# A nanobody interface with a DUF3630 family protein

A tryptophan in a loop is the most distinctive residue of this site on a DUF3630 family protein from an unclassified Okeania. Beside it, the target's strands present a mixture of nonpolar and acidic side chains to the binder, a nanobody. All structures and binding outcomes here are computed predictions, not measurements.

Target sequence: MTQQQIATSPGLLEQLQELLQHPDFGFDVEIEQLTGATIYTFDTERSNFDLILESQSAILMQYYFIPSPDGEIDYWDVEFKKAHQIESVQKFLDLIK

Starting nanobody: QVQLQESGGGSVQAGGSLTLSCAASGYGAVILIMGWFRQAPGKENEGVAAIRIRGGSTTYADSVKGRFTISRDNAKDTVYLRMNSLKPEDTAIYYCASLALLLDTGTEYNYWGQGTQVTVSS

Modelled complex:
């Protein structure tokens, strides 16, 4: 299990789930249950986000811009999106400001 | 891993319409973005249209705005490219592409279809 070295805090995933479903969160959240993951999708004024929760990790995909096909080779490279490993609720809150 | 299968290519006269489909399948990955790229003979690969699978935001190359529409099905595993008012310069091999997050590694990966030919004659 090559990714076992990346660990989240105990209870982090539950804390994130509670936060994202709380009425005071402030963004409209779509929730999708997949085999092996729950995905929370929401948008702020600056970015679009998918938070992907699986059994032992939380990954926040941040999109600054939907990839424009114009002029760029391999447009889905890192320039317009970023994956963040979420180790704490505070990191999540800082990223979505 | 993800597999992408395009369909719907063919030949039409200028001014005609075609719809391309791309079906995605696989386990252990979350598809985040799907889209279409095209390559005409002697030209660089260029993006055509993309859709964020969740949320539904779209983007288009300037050369196709107003003529092409990308959409997805309710199951979120198939995207469509409706191409109207086709021109000879739209002639190309059209490739479906996806950005996915691999759940086992937490890494992003780009998947590509095998391509489907679109030919627009005068």
């Amino acid at each position: 299990m090559t990714q076992q070295q990346i660990a989240t805090s105990p209870g982090l995933l539950e804390q994130l789930q509670e936060l994202l479903q709380h009425p005071d969160f402030g963004f409209d959240v779509e929730i999708e249950q997949l085999t092996g993951a729950t995905i929370y999708t929401f948008d702020t004024e600056r970015s679009n986000f998918d938070l992907i929760l699986e059994s032992q990790s939380a990954i926040l995909m941040q999109y600054y811009f939907i990839p424009s096909p114009d002029g760029e080779i391999d447009y889905w490279d890192v320039e317009f999106k970023k994956a963040h490993q979420i180790e704490s609720v505070q990191k999540f809150l800082d990223l979505i400001k | 891993q993800v597999q992408l299968q395009e369909s719907g290519g063919g030949s039409v006269q200028a001014g005609g319409s075609l719809t391309l489909s791309c079906a995605a399948s696989g386990y252990g990955a979350v598809i985040l973005i799907m889209g279409w790229f095209r390559q005409a003979p002697g030209k660089e690969n260029e993006g055509v249209a993309a859709i964020r699978i969740r949320g539904g935001s779209t983007t288009y190359a300037d050369s196709v705005k107003g003529r092409f529409t990308i959409s997805r099905d309710n199951a979120k595993d198939t995207v469509y490219l409706r191409m109207n008012s086709l021109k000879p310069e739209d002639t190309a091999i059209y490739y479906c592409a996806s950005l996915a997050l691999l759940l086992d590694t937490g890494t992003e990966y780009n998947y590509w279809g095998q391509g489907t030919q679109v030919t627009v004659s005068s």

Numbering is sequential along each chain, not by an antibody scheme, and residues are the binder's unless marked as the target's. Initially, I33, F37, A97 and L99 gather around target W76. V30, L32, L101 and L103 lie against the strands, while R52 forms salt bridges with target D43 and D50, and R54 with target E32.

## The CDR loops across the site

For the mutant carrying V30I and I33R, predicted binding is far lower than for the starting design. V30 normally meets target L34 and I39, and I33 meets target Y63 and W76. Charge may be unwelcome in that nonpolar setting, but the mutant cannot be placed reliably enough to tell.

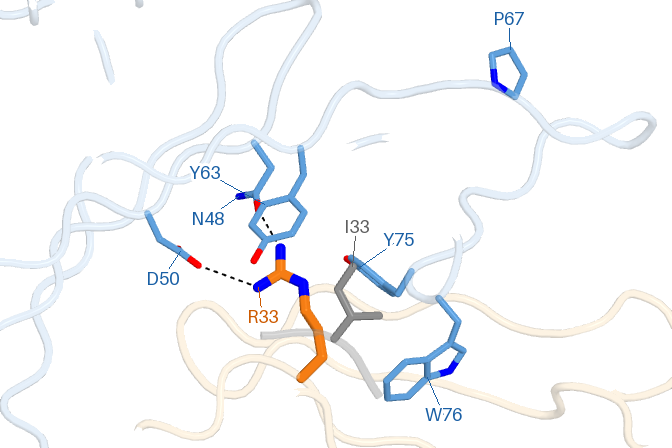
I33R is shown near target Y63, Y75 and W76, with the old side chain gray, the new one orange and target residues blue. Here and below, any dashes link polar atoms that lie close in one sampled model; the text follows the consensus of the predictions, so the two can differ.

Summed up briefly, the prediction for G35L with L103S is much worse, and the binding geometry is unresolved. G35 lies just within reach of target W76, so leucine may crowd it, while serine could forfeit the nonpolar contact of L103 with target A37.

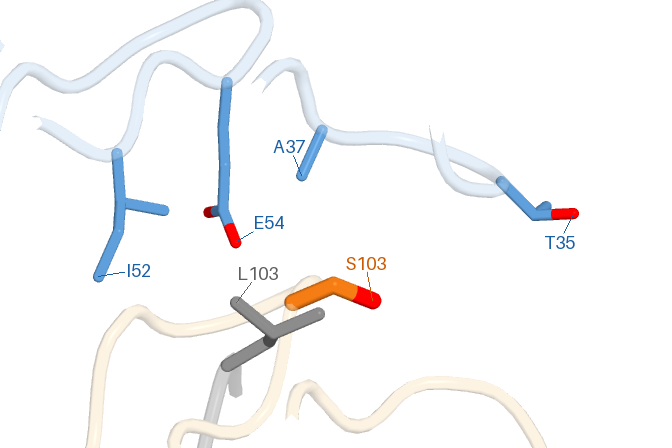
L103S is shown with target T35, A37, I52 and E54.

Versus the current lead, still the starting design, the R54H and L99P mutant is probably the weaker binder. Its placement is uncertain, but histidine is unlikely to preserve the salt bridge to target E32, and proline may distort CDR3 beside target W76 and K81.

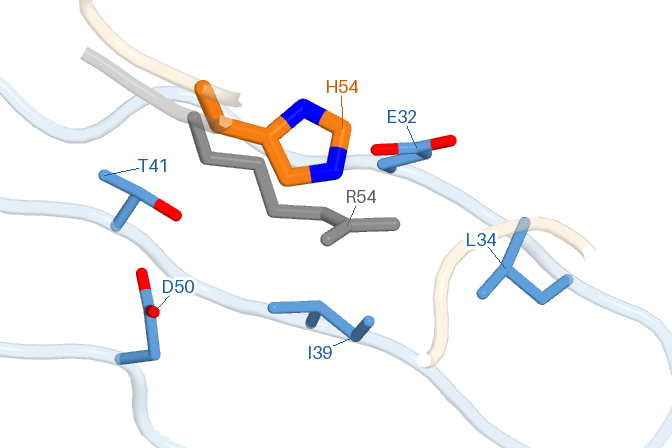
R54H, laid onto the earlier design's pose, is shown near target E32, I39 and T41.

With S57L and L99N, binding is expected to increase, and this mutant becomes the current lead. L57 brushes target N48 and Y75, where serine had no steady partner, and N99 touches target W76 and K81 more lightly than leucine did. The binder shifts and I33 gains target K81, which may matter more than either local contact.

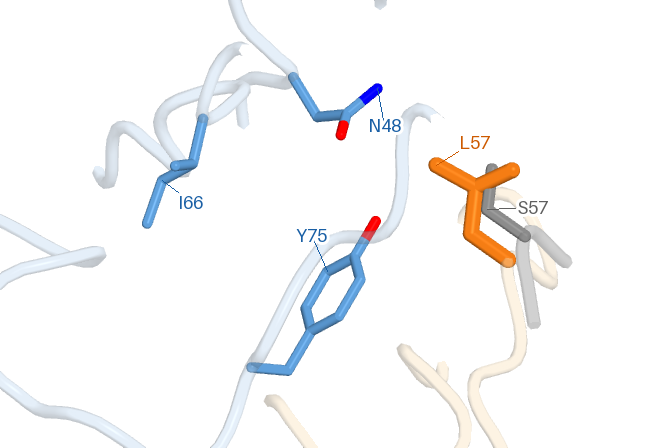
S57L is shown with target N48, I66 and Y75.

## Leucines facing the strands

For L32H with L101F, modelled binding is far lower, and no dependable arrangement emerges. In the current lead, L32 rests on target M61, and L101 on target I52 and I59. Either ring may fit these aliphatic surfaces poorly.

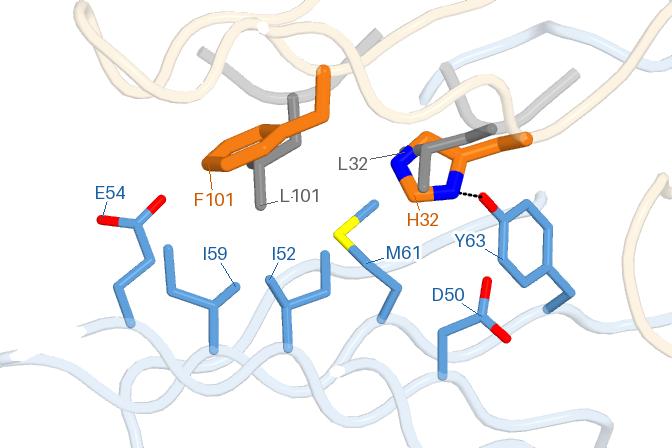
L32H and L101F are shown with target I52, I59, M61 and Y63.

The computed verdict on L32I with L103R is much worse, again without a trustworthy structure. Isoleucine branches nearer the backbone and may sit badly against target M61, while arginine brings charge to a position that faced target A37.

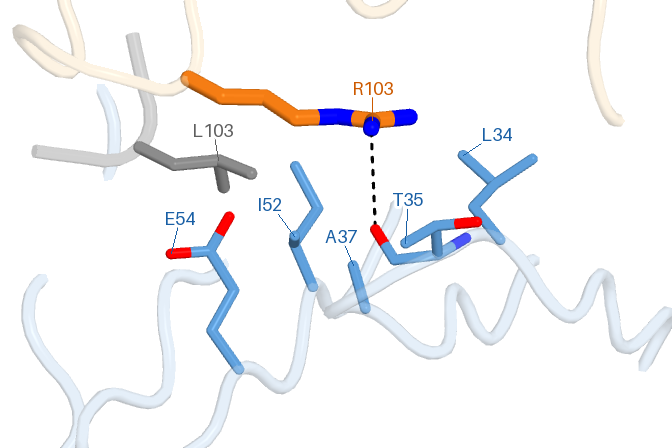
L103R is shown with target T35, A37 and E54.

## The tryptophan loop and the neighbouring strands

Against the current lead, the T59S and A97V mutant is predicted to be the stronger binder, and both edits are kept. S59 adds target E72 to its faint contacts with target I73 and Y75, and V97, like alanine, meets target W76. R54 switches its salt bridge from target E32 to E30, and L101 leaves target I52. These exchanges do not clearly explain the gain.

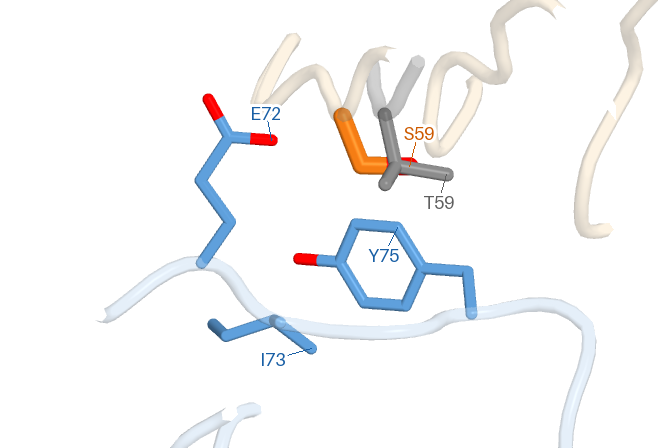
T59S is shown with target E72, I73 and Y75.

Once S59T and N99L restore the original residues, binding is expected to decrease. T59 sits more closely against target Y75, and L99 against target Y63, W76 and K81, but I33 loses target K81 and V30 loses target I52. Closer local packing may come at the expense of the wider fit.

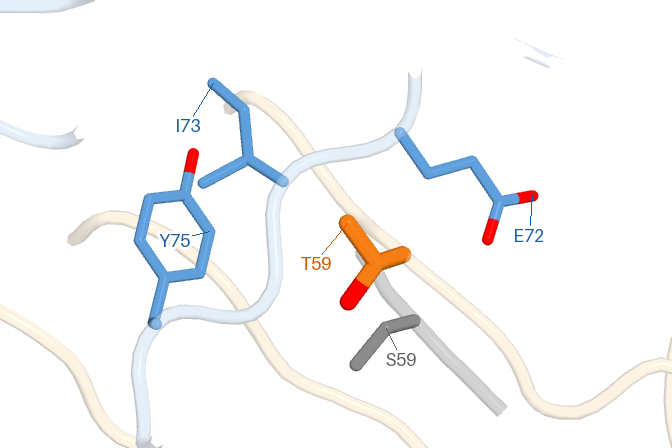
S59T is shown with target E72, I73 and Y75.

For A29T with G55L, predicted binding is lower. Position 29 still only grazes target E32, L34 and T35, whereas L55 settles against target T41 and N48. R52 gains a hydrogen bond to target N48, but R54 loses target D50, so the added bulk may disturb CDR2.

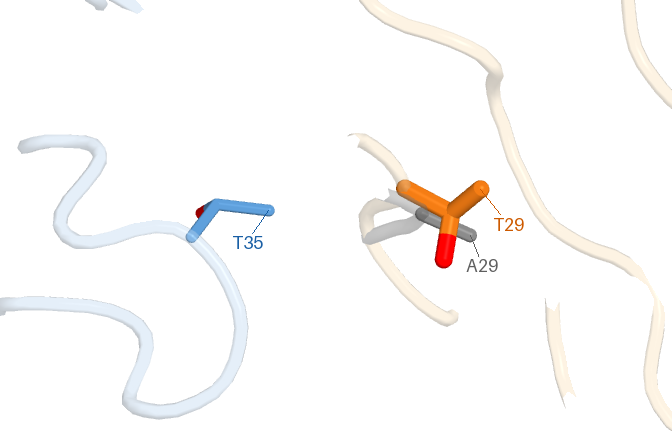
A29T is shown beside target T35.

In a word, the prediction for S59I with L103V is worse. I59 replaces light contacts with closer ones to target I73, W76 and F80, while the shorter V103 keeps target E54 but loses target T35. The binder moves and I33 parts from target Y75, possibly to accommodate the new isoleucine.

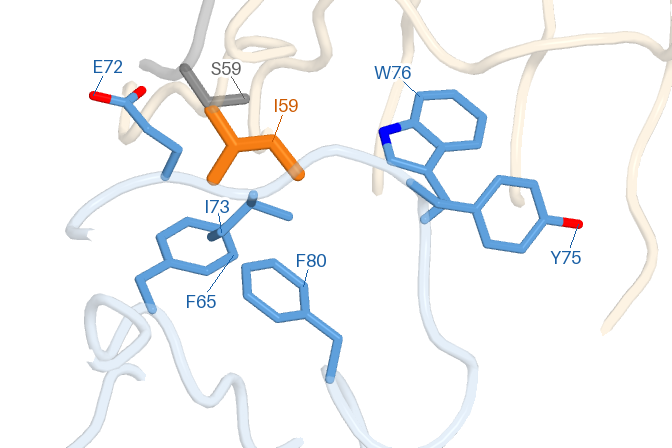
S59I is shown with target I73, Y75, W76 and F80.

Compared with the current lead, the I33L and G106F mutant is modelled as the weaker binder. L33 retains target Y63, W76 and K81 but loses target Y75. F106 leans on target I59, which glycine only skimmed, while L101 loses target M61. The new ring apparently does not offset these losses.

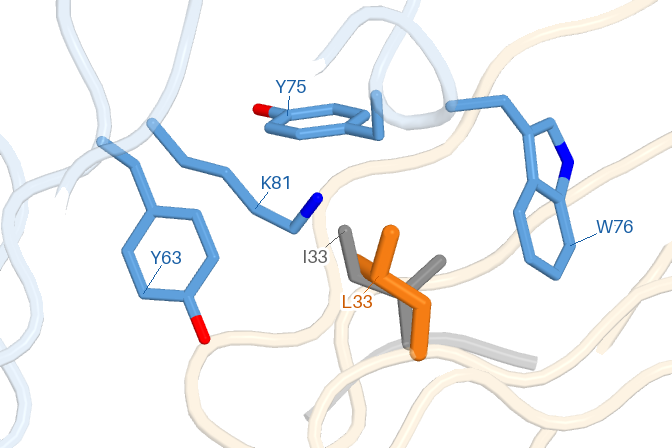
I33L is shown with target Y63, Y75, W76 and K81.

With I33F and A50K, binding is expected to fall. K50 keeps target W76 and adds target Y75, including a hydrogen bond to its backbone. F33, however, holds only target Y63, giving up target Y75, W76 and K81. Isoleucine may fit among these residues better than a rigid ring does.

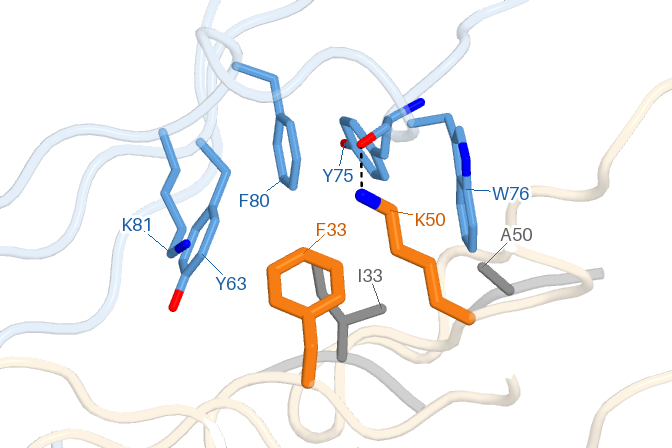
I33F and A50K are shown with target Y63, Y75, W76 and K81.

## CDR1 and CDR2 over the strands

For V30D with L32M, computed binding is far lower, and the mutant's position is uncertain. In the current lead, V30 contacts target E32, I39 and I52, so aspartate would face both a like charge and nonpolar side chains. Methionine could also alter the fit against target M61.

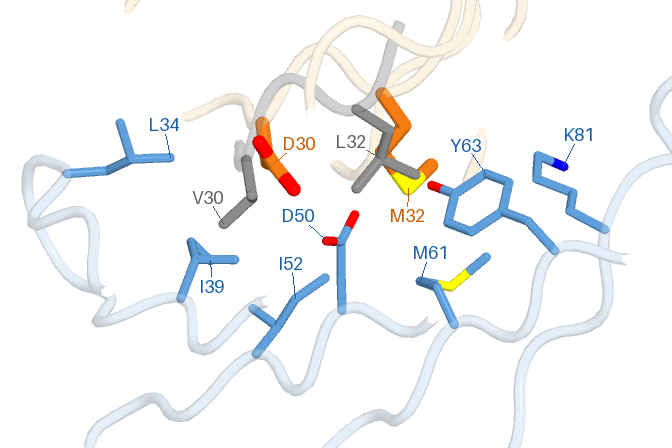
V30D and L32M are shown with target L34, I39, I52 and M61.

The prediction for Y27R with R52K is roughly neutral, and the current lead stays. Position 27 remains marginal beside target L34. K52 keeps the salt bridge to target D50 and contacts with target Y63 and Y75, but hydrogen bonds to target N48 instead of the backbone of target F49. A long, positive side chain may be sufficient here.

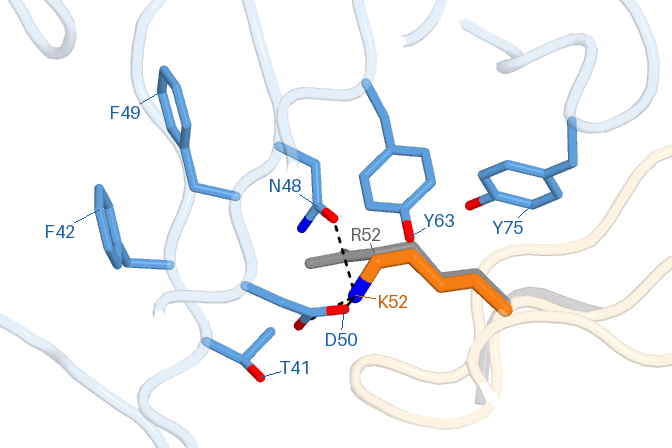
R52K is shown with target N48, F49, D50, Y63 and Y75.

## The aromatic loop residues and the aliphatic surface

Versus the current lead, the L57N and V97A mutant is predicted to bind more strongly, and it takes over. Position 57 still meets target Y75, and position 97 target W76. New hydrogen bonds join the A49 backbone to target W76, and S59 to the backbone of target Y75, while R54 regains its salt bridge to target E32. These polar links may outweigh V30's loss of target E32 and I52.

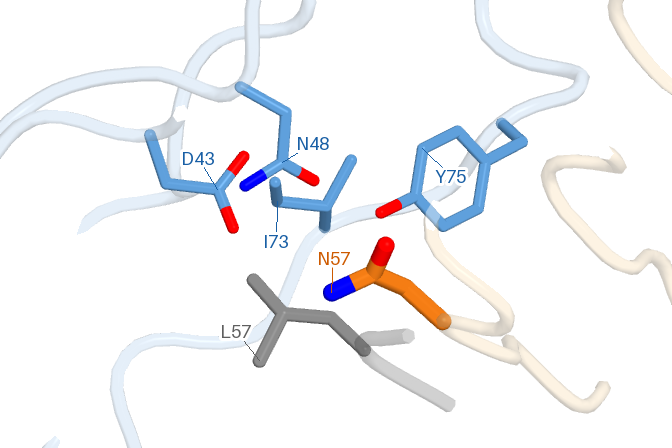
L57N is shown with target D43, N48, I73 and Y75.

Once Y27F and L101D are introduced, binding is expected to drop sharply. Position 27 has no steady partner before or after, whereas D101 abandons target I52 and I59. The binder shifts, and F37 and A49 lose their hold on target W76. Placing a charge against the target isoleucines is the likelier cause.

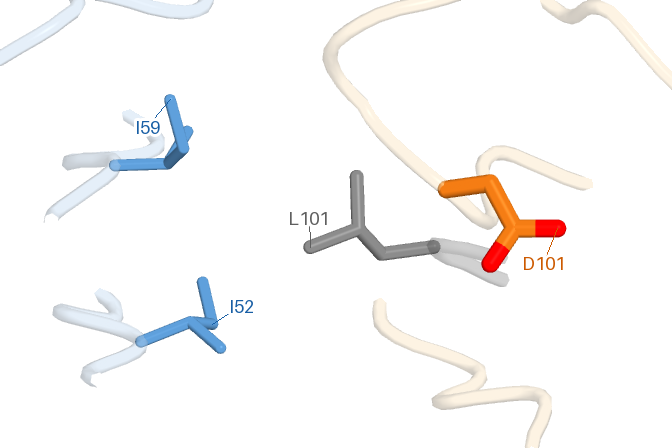
L101D is shown with target I52 and I59.

For A29V with V30I, predicted binding is lower. Position 29 makes no lasting contact in either form. I30 keeps target I39 but loses target L34, and L103 leaves target A37, suggesting that even modest extra bulk upsets the fit.

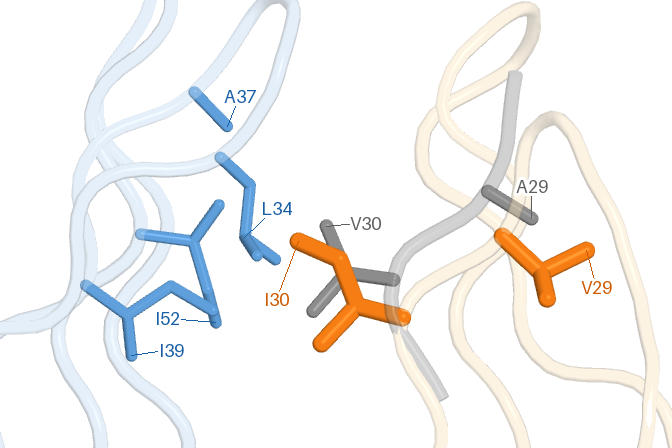
V30I and A29V are shown with target L34, A37, I39 and I52.

## What the target favors

The best design is the L57N and V97A mutant, which differs from the start by S57N, T59S and L99N. It is predicted to bind far better than the start, with moderate confidence in the modelled interface.

Final sequence: QVQLQESGGGSVQAGGSLTLSCAASGYGAVILIMGWFRQAPGKENEGVAAIRIRGGNTSYADSVKGRFTISRDNAKDTVYLRMNSLKPEDTAIYYCASNALLLDTGTEYNYWGQGTQVTVSS

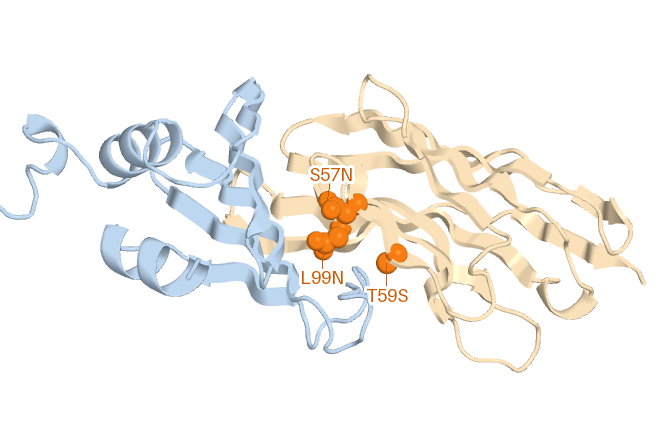
The final complex is shown with the target pale blue, the binder pale orange and the side chains that differ from the start as orange spheres.

The predictions favor nonpolar side chains around target W76, supplied by I33, F37, A50 and A97, with I33 also reaching target Y63 and Y75. On the strands they favor aliphatic residues: V30 against target L34 and I39, L32 against target M61, L101 against target I52 and I59, and L103 against target A37. Positive charge suits the acidic positions, with R52 pairing with target D43 and D50, and R54 with target E32. Lysine appears tolerable at binder position 52.

Beside these contacts, the predictions favor small polar residues: N57 and S59 at target Y75, and N99 hydrogen bonding to target K81. They disfavor mutants that put charge at binder positions 30, 33, 101 or 103, reshape the aliphatic contacts, or add bulk at 35, 55 or 59, even where new contacts form. Because the edits come in pairs, each preference at a single position remains an inference.